Researcher: The target is a DGC domain protein from Colwelliaceae, possibly a single domain of it.

Target sequence: MSNVHKLSKIISDEKNCKPIVYSCSGCSNLAQMAHNISLTLDGDGIAEMSCVAGVVGKIEPIMAMANSGRPIIAIDGCALGCTKACLDKSGIKTDHYFKISDLGFEKRDKWDDSLTENTVAMKSVYASLIEAGIGFTQ

Starting nanobody: EVQLVESGGGLVQPGGSLRLSCAASGGTFSIYAMGWFRQAPGKEREFVAAIYLKSGIPAYADSVKGRFTISADNSKNTAYLQMNSLKPEDTAVYYCAKRDAGNRVDWGQGTLVTVSS

This is the structural model for those sequences.
Amino acid sequence: MSNVHKLSKIISDEKNCKPIVYSCSGCSNLAQMAHNISLTLDGDGIAEMSCVAGVVGKIEPIMAMANSGRPIIAIDGCALGCTKACLDKSGIKTDHYFKISDLGFEKRDKWDDSLTENTVAMKSVYASLIEAGIGFTQ
Amino acid sequence: EVQLVESGGGLVQPGGSLRLSCAASGGTFSIYAMGWFRQAPGKEREFVAAIYLKSGIPAYADSVKGRFTISADNSKNTAYLQMNSLKPEDTAVYYCAKRDAGNRVDWGQGTLVTVSS
Repeated sequence: MSNVHKLSKIISDEKNCKPIVYSCSGCSNLAQMAHNISLTLDGDGIAEMSCVAGVVGKIEPIMAMANSGRPIIAIDGCALGCTKACLDKSGIKTDHYFKISDLGFEKRDKWDDSLTENTVAMKSVYASLIEAGIGFTQ
Repeated sequence: EVQLVESGGGLVQPGGSLRLSCAASGGTFSIYAMGWFRQAPGKEREFVAAIYLKSGIPAYADSVKGRFTISADNSKNTAYLQMNSLKPEDTAVYYCAKRDAGNRVDWGQGTLVTVSS
């Protein structure tokens, strides 16, 4: 990791605190929930959604953003923790990590989606981020 | 230029209720969130409640949970704060605030809420 990389992180800490959110791209109901939450966080201006596949692929603009020094949110659907693993192997530290399966929902097919489960999961993630001082409450 | 039009402040007895409104107009960016902060004499401005307009999810300060309810009408870019079971310590100037896609926070001029017997 270069000195430019470290400097970019320092500058971002001074100028922009909006978190970056990554979610898993799996094919289960849990993965769909993780993606939906990531998308909604972006739509509410709480975080900026980015692409974990681009991190794994070392795509320059995506890696520059990942190494900007901004807080990192990672949301995994199932217990395998693929998003967290991808970030870890790429040297990207996660500041806020959510695993939707920890809420006790059963892993099912992607078409067996539940509005109620989506709502509970989304509220849980939002509550945690708000408690951590992320979002409009500051 | 974004303008926040606040209404609903006033004098109320302890245990009473009041409803604040805040309508946002102008500007070129979608609104992410709207809410209220308050400032009592001699104190720092503190967060009261906010609502995220995409999700509809509200957030509340611990001191107002269960007594205050925030809601929004996205078609009117308007937020509402229903304040029930008011206490003397709720006395403050209440400032409407919004955050938009430009990552700017805009503030209203404030409305006085006085809770007194």

How does the nanobody sit?

Modeller: Numbering each chain sequentially, its CDR2 lies across the target's Asp44 and the helix bearing Met122, Tyr126 and Ile130. The nanobody's Ala33, Ala50, Tyr52, Ala97 and Arg99 surround Phe136, on a target loop. All structures and binding effects here are computed, not measured, and may be mistaken.

Researcher: What does the first trial, Gly35 to Leu in CDR1 with Ser55 to Val in CDR2, do?

Modeller: It scores far below the start. Gly35 grazes the target's Phe136, while Ser55 hydrogen-bonds to the target's Asp44 through both backbone and side chain. The variant has no reliable pose, and this pair cannot separate added bulk from a lost hydroxyl.

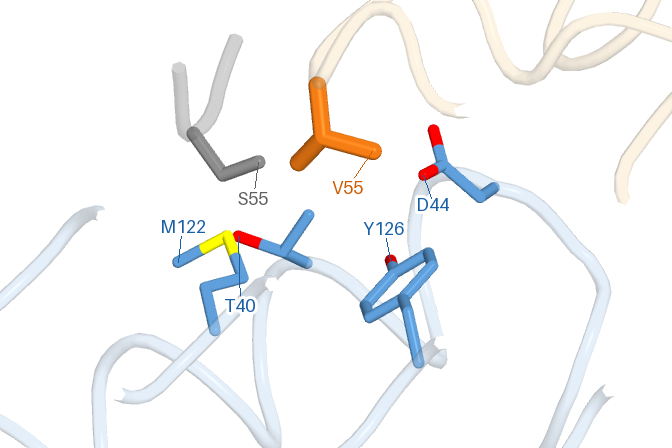
Ser55 to Val near the target's Asp44 and Tyr126, with the old side chain gray, the new one orange and target residues blue. These views use one predicted model apiece and draw its polar contacts as dashes; the text follows the consensus of the predictions, so the two can differ.

Researcher: And Ala50 to Arg with Tyr52 to Ile, both in CDR2?

Modeller: Predicted affinity decreases sharply. Both original residues rest against the target's Phe136, and Tyr52 also reaches its Asp44, Ile46 and Tyr126. No dependable pose emerges. Either a long, charged side chain or the missing ring could upset this largely nonpolar patch.

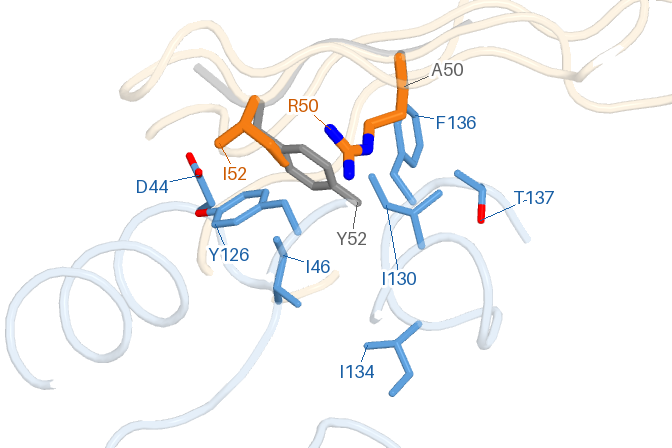
Ala50 to Arg and Tyr52 to Ile, overlaid on the earlier pose near the target's Tyr126 and Phe136.

Researcher: What about Ser55 to Val alone?

Modeller: It is expected to be a much weaker binder, again without a settled pose. This substitution is therefore damaging by itself, probably because valine cannot replace the hydroxyl's hydrogen bond to the target's Asp44.

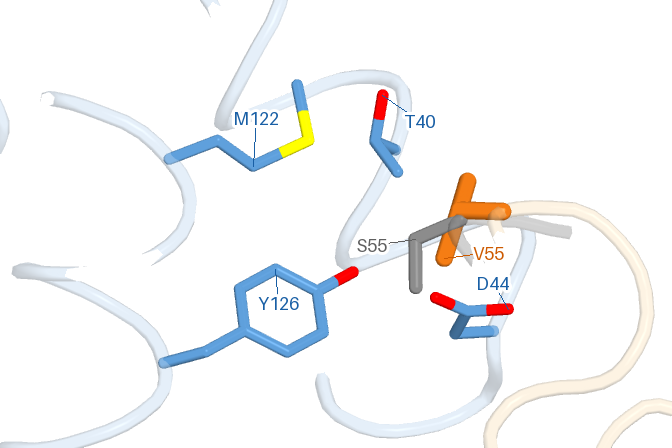
Ser55 to Val, overlaid on the earlier pose beside the target's Asp44.

Researcher: Leu53 to Lys in CDR2, with Asn103 to Tyr in CDR3?

Modeller: Predicted affinity is about the same. Position 53 only brushes the target's Asp44 either way. Where Asn103 skims the target's Lys18, tyrosine packs against it and hydrogen-bonds to the Ile46 and Gly135 backbones. But the pose shifts and the nanobody's Tyr52 loses its hydrogen bond, so gains and losses may cancel.

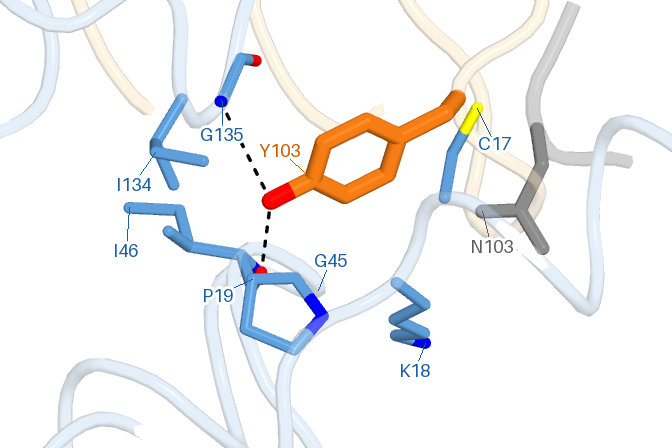
Asn103 to Tyr near the target's Lys18, Ile46 and Gly135, with the old binder overlaid on the new pose.

Researcher: How does Arg99 to Val in CDR3 fare?

Modeller: It is expected to reduce affinity. Arginine lies against the target's Phe136, whereas valine meets the target's Ile11 in a shifted pose. The long side chain may help hold the original arrangement.

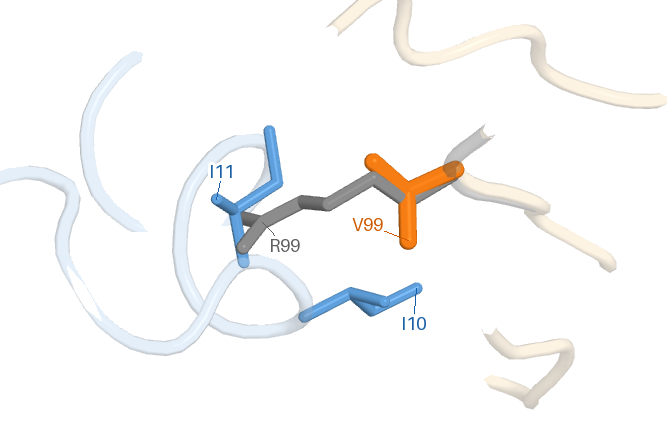
Arg99 to Val near the target's Ile10 and Ile11, with the old binder overlaid on the new pose.

Researcher: And Gly35 to Gln?

Modeller: It scores level with the start. Glutamine adds a hydrogen bond to the backbone of the target's Phe136, but the nanobody's Ala50 loses contact with that residue. There is apparently room for a side chain, without net benefit here.

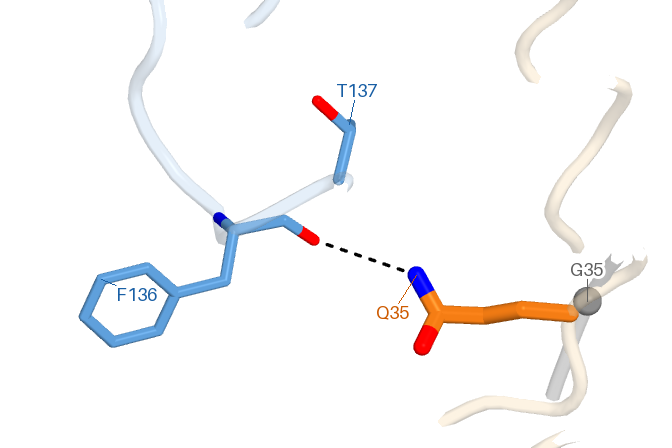
Gly35 to Gln beside the target's Phe136 and Thr137.

Researcher: Leu53 to Ala?

Modeller: Predicted affinity hardly moves. A faint contact with the target's Asp44 becomes a hydrogen bond from the nanobody's backbone. With lysine also tolerated, this side chain seems to matter little.

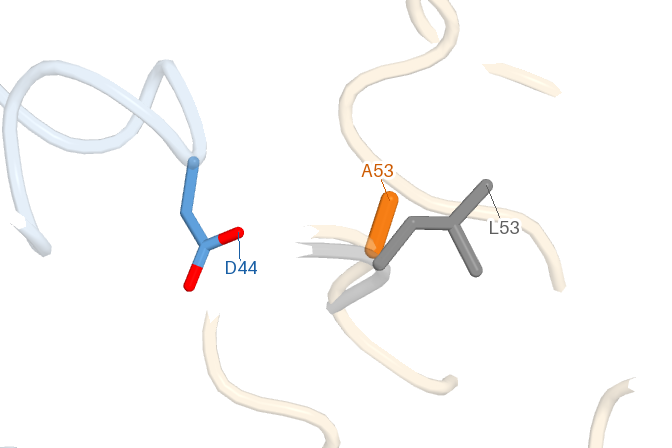
Leu53 to Ala beside the target's Asp44.

Researcher: What of Ser55 to Ala with Asn103 to Ser?

Modeller: The pair scores far below the start, with no trustworthy pose. Asn103 has only a marginal contact with the target's Lys18 to lose. Alanine removes the hydroxyl that bonds to the target's Asp44, making it the likelier cause, though this trial doesn't isolate it.

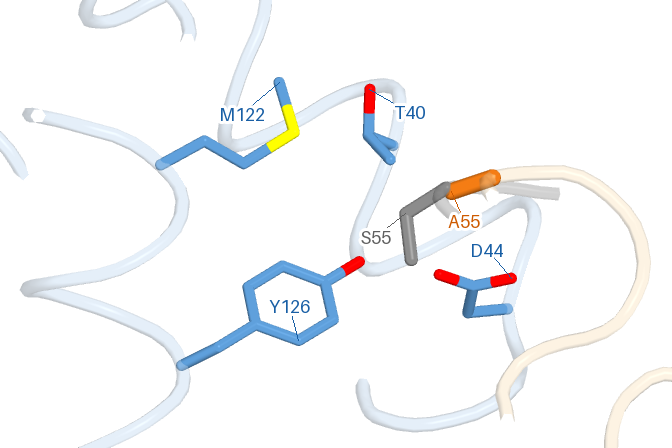
Ser55 to Ala, overlaid on the earlier pose near the target's Asp44 and Tyr126.

Researcher: Tyr32 to Trp and Ala33 to Ile, in CDR1?

Modeller: They are expected to reduce affinity greatly. Tyr32 covers the target's Gly43 to Gly45, and Ala33 meets its Phe136. The variant finds no convincing pose, perhaps because one or both larger residues crowd the surface.

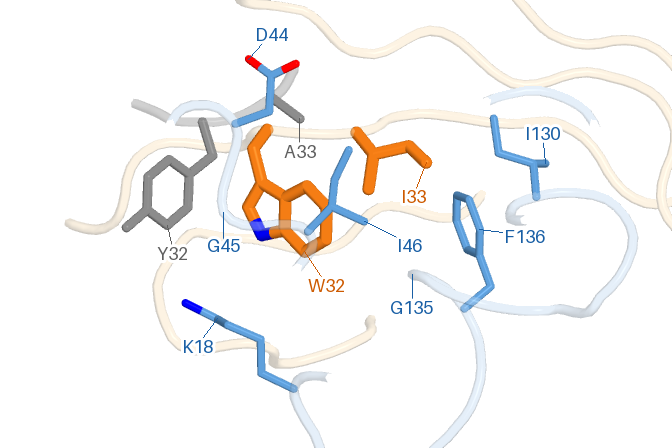
Tyr32 to Trp and Ala33 to Ile near the target's Asp44, Gly45 and Phe136.

Researcher: Next, Gly35 to Asp with Tyr52 to Arg?

Modeller: Predicted affinity falls steeply, and the pose is uncertain. Both positions adjoin the target's Phe136. Burying charge there would be costly, as might losing the broad packing of the Tyr52 ring. The start remains the current lead.

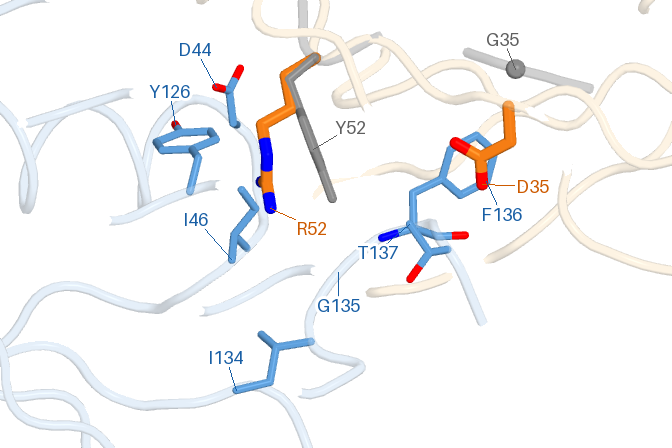
Gly35 to Asp and Tyr52 to Arg, overlaid on the earlier pose near the target's Asp44 and Phe136.

Researcher: And Tyr32 to Leu with Tyr52 to Phe?

Modeller: This is expected to be a stronger binder and becomes the current lead. Leu32 only skims the target's Asp44 and Gly45, where tyrosine packs. Phe52 gives up tyrosine's contact and hydrogen bond with the target's Phe136, keeps Asp44, Ile46 and Tyr126, and adds Ile130. The nanobody's framework Phe47 moves from the target's Thr137 to Ile130 and Glu131. Better nonpolar packing on the helix may explain the gain, but neither substitution is isolated.

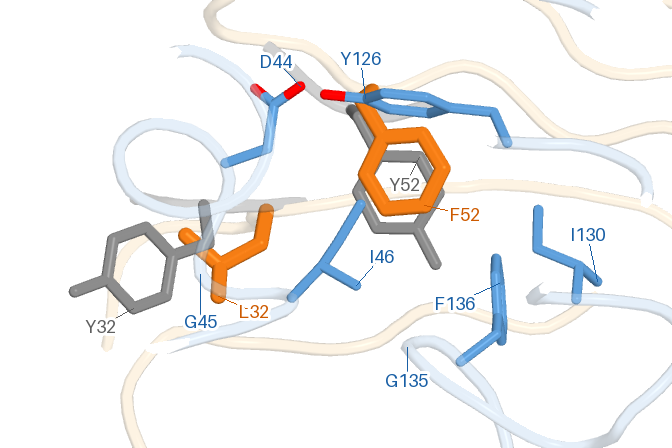
Tyr32 to Leu and Tyr52 to Phe near the target's Asp44, Tyr126 and Ile130.

Researcher: On that background, Val105 to Thr in CDR3?

Modeller: Predicted affinity increases, so threonine is carried forward. Valine simply leans on the target's Thr137. Threonine, similar in shape but with a hydroxyl, hydrogen-bonds to that residue's side chain and backbone and also touches Phe136. The nanobody's Trp107 gains a bond to the same backbone. Satisfying this loop's polar groups plausibly accounts for the gain.

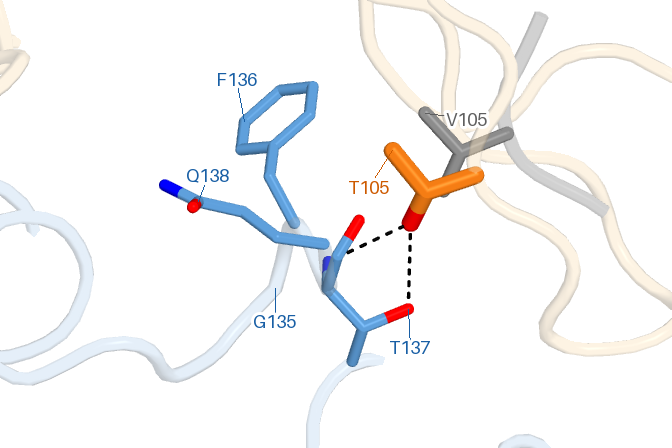
Val105 to Thr beside the target's Phe136 and Thr137.

Researcher: What about Asn103 to Ser alone?

Modeller: It scores on a par with the current lead and is not kept. Asparagine here hydrogen-bonds to the backbone of the target's Asn16, while serine has no lasting contact. That bond looks dispensable, which strengthens the suspicion about Ser55 to Ala earlier.

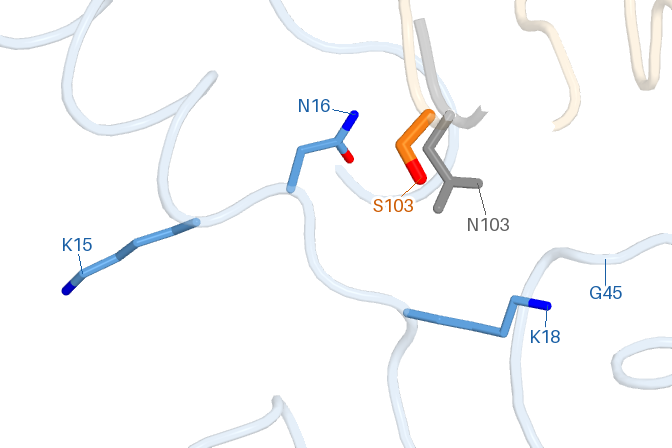
Asn103 to Ser near the target's Asn16 and Lys18.

Researcher: Lys54 to Arg with Ser55 to Ile, in CDR2?

Modeller: A much weaker binder is expected, and no firm pose appears. Lys54 only grazes the target's Gly43 and Asp44, and arginine preserves its charge. Suspicion again falls on removing the serine hydroxyl from beside that aspartate.

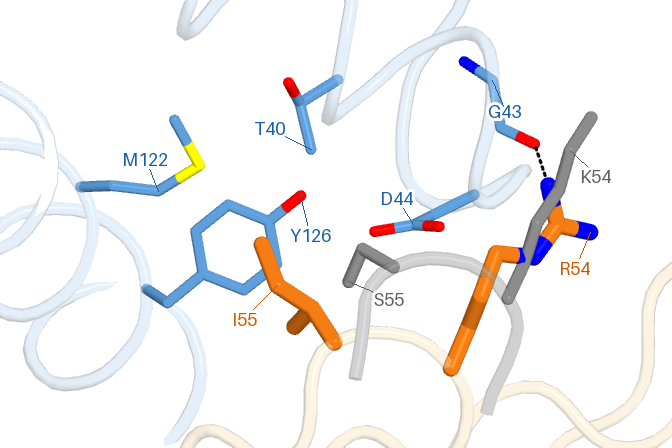
Lys54 to Arg and Ser55 to Ile near the target's Gly43 and Asp44.

Researcher: Gly35 to Asp with Thr105 to Asp?

Modeller: That scores far below the current lead. Neither aspartate keeps a steady contact, threonine's bonds to the target's Thr137 vanish, and the pose shifts, parting the nanobody's Ala33 and Phe37 from the target's Phe136. Negative charge may suit this loop poorly, though either substitution could be responsible.

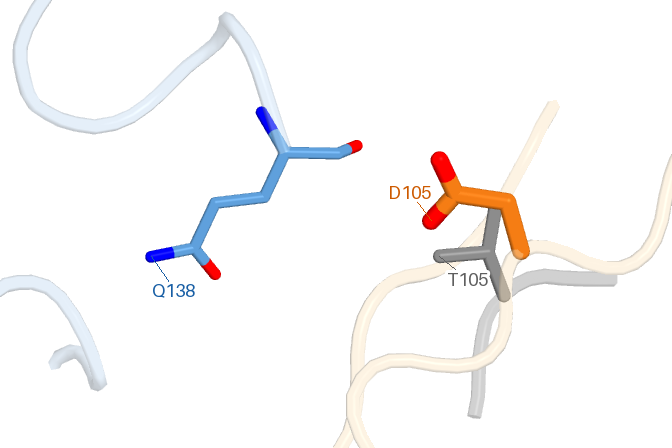
Thr105 to Asp near the target's Gln138, with the old binder overlaid on the new pose.

Researcher: And Ala50 to Asp with Arg99 to Lys?

Modeller: Predicted affinity decreases greatly, with no reliable pose. In the current lead both positions touch the target's Phe136, and Arg99 hydrogen-bonds to its Gly135 backbone. Aspartate would put charge against the ring, and lysine may not reproduce arginine's reach and bonding.

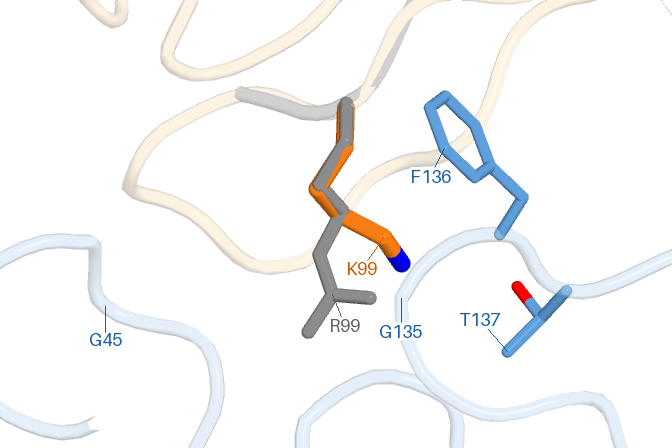
Arg99 to Lys, overlaid on the earlier pose near the target's Gly135 and Phe136.

Researcher: Ala59 to Met in CDR2?

Modeller: It is expected to reduce affinity substantially. Methionine keeps alanine's contacts with the target's Tyr126 and Ala127 and adds Ile130, while the nanobody's Phe47 and Pro58 lose their hold on the target's Glu131 and Lys123. The bulk may disturb seating on the helix, but the contacts don't explain so large a drop.

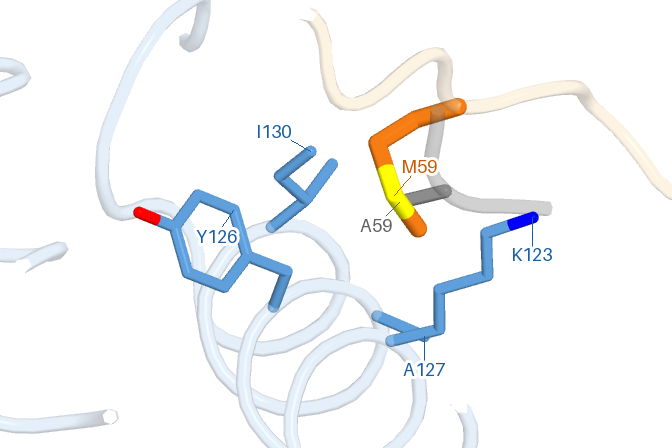
Ala59 to Met near the target's Tyr126, Ala127 and Ile130.

Researcher: And Pro58 to Glu in CDR2, with Arg104 to Asp in CDR3?

Modeller: Together they are expected to enhance affinity, and both are kept. Proline packs against the target's Lys123, which glutamate only brushes, and position 104 has no steady contact before or after. Attraction to that lysine is conceivable, but the contacts explain neither the gain nor which substitution supplies it.

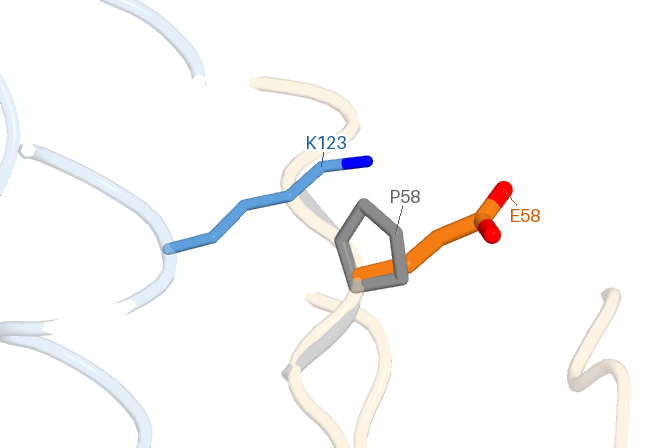
Pro58 to Glu beside the target's Lys123.

Researcher: Which design is best overall?

Modeller: That last one, carrying Tyr32 to Leu, Tyr52 to Phe, Pro58 to Glu, Arg104 to Asp and Val105 to Thr. It scores far above the start, with a confidently predicted interface.

Final sequence: EVQLVESGGGLVQPGGSLRLSCAASGGTFSILAMGWFRQAPGKEREFVAAIFLKSGIEAYADSVKGRFTISADNSKNTAYLQMNSLKPEDTAVYYCAKRDAGNDTDWGQGTLVTVSS

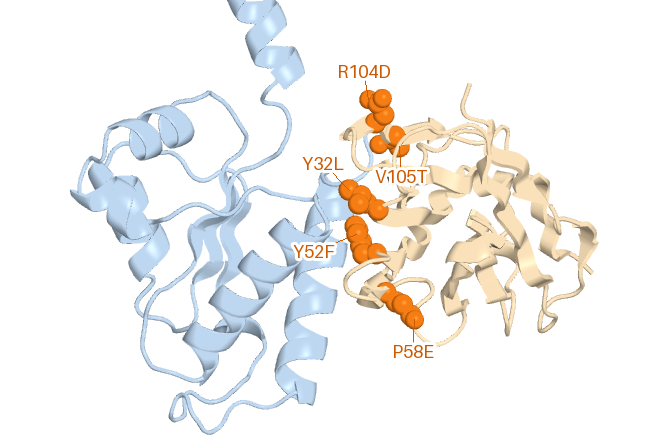
The final complex, with the target pale blue, the binder pale orange and side chains that differ from the start as orange spheres.

Researcher: So what does this target want from a binder?

Modeller: The predictions favor a hydroxyl for the target's Asp44, from the nanobody's Ser55, and another for its Thr137, from Thr105. They favor a snug setting for the target's Phe136, with small Ala33, Ala50 and Ala97 beside Phe37, and Arg99 bonding to the target's Gly45 and Gly135 backbones. The helix from Met122 to Glu131 suits nonpolar partners: the nanobody's aromatic Phe47 and Phe52, Ile57 and a small Ala59. Positions 53 and 103 look tolerant.

They disfavor replacing Ser55 with a nonpolar residue, shortening Arg99 to valine or enlarging Ala59 to methionine. Less certainly, since these changes come in pairs, they disfavor losing the ring at 52, adding bulk at 32 and 33, and introducing new charges around the target's Phe136.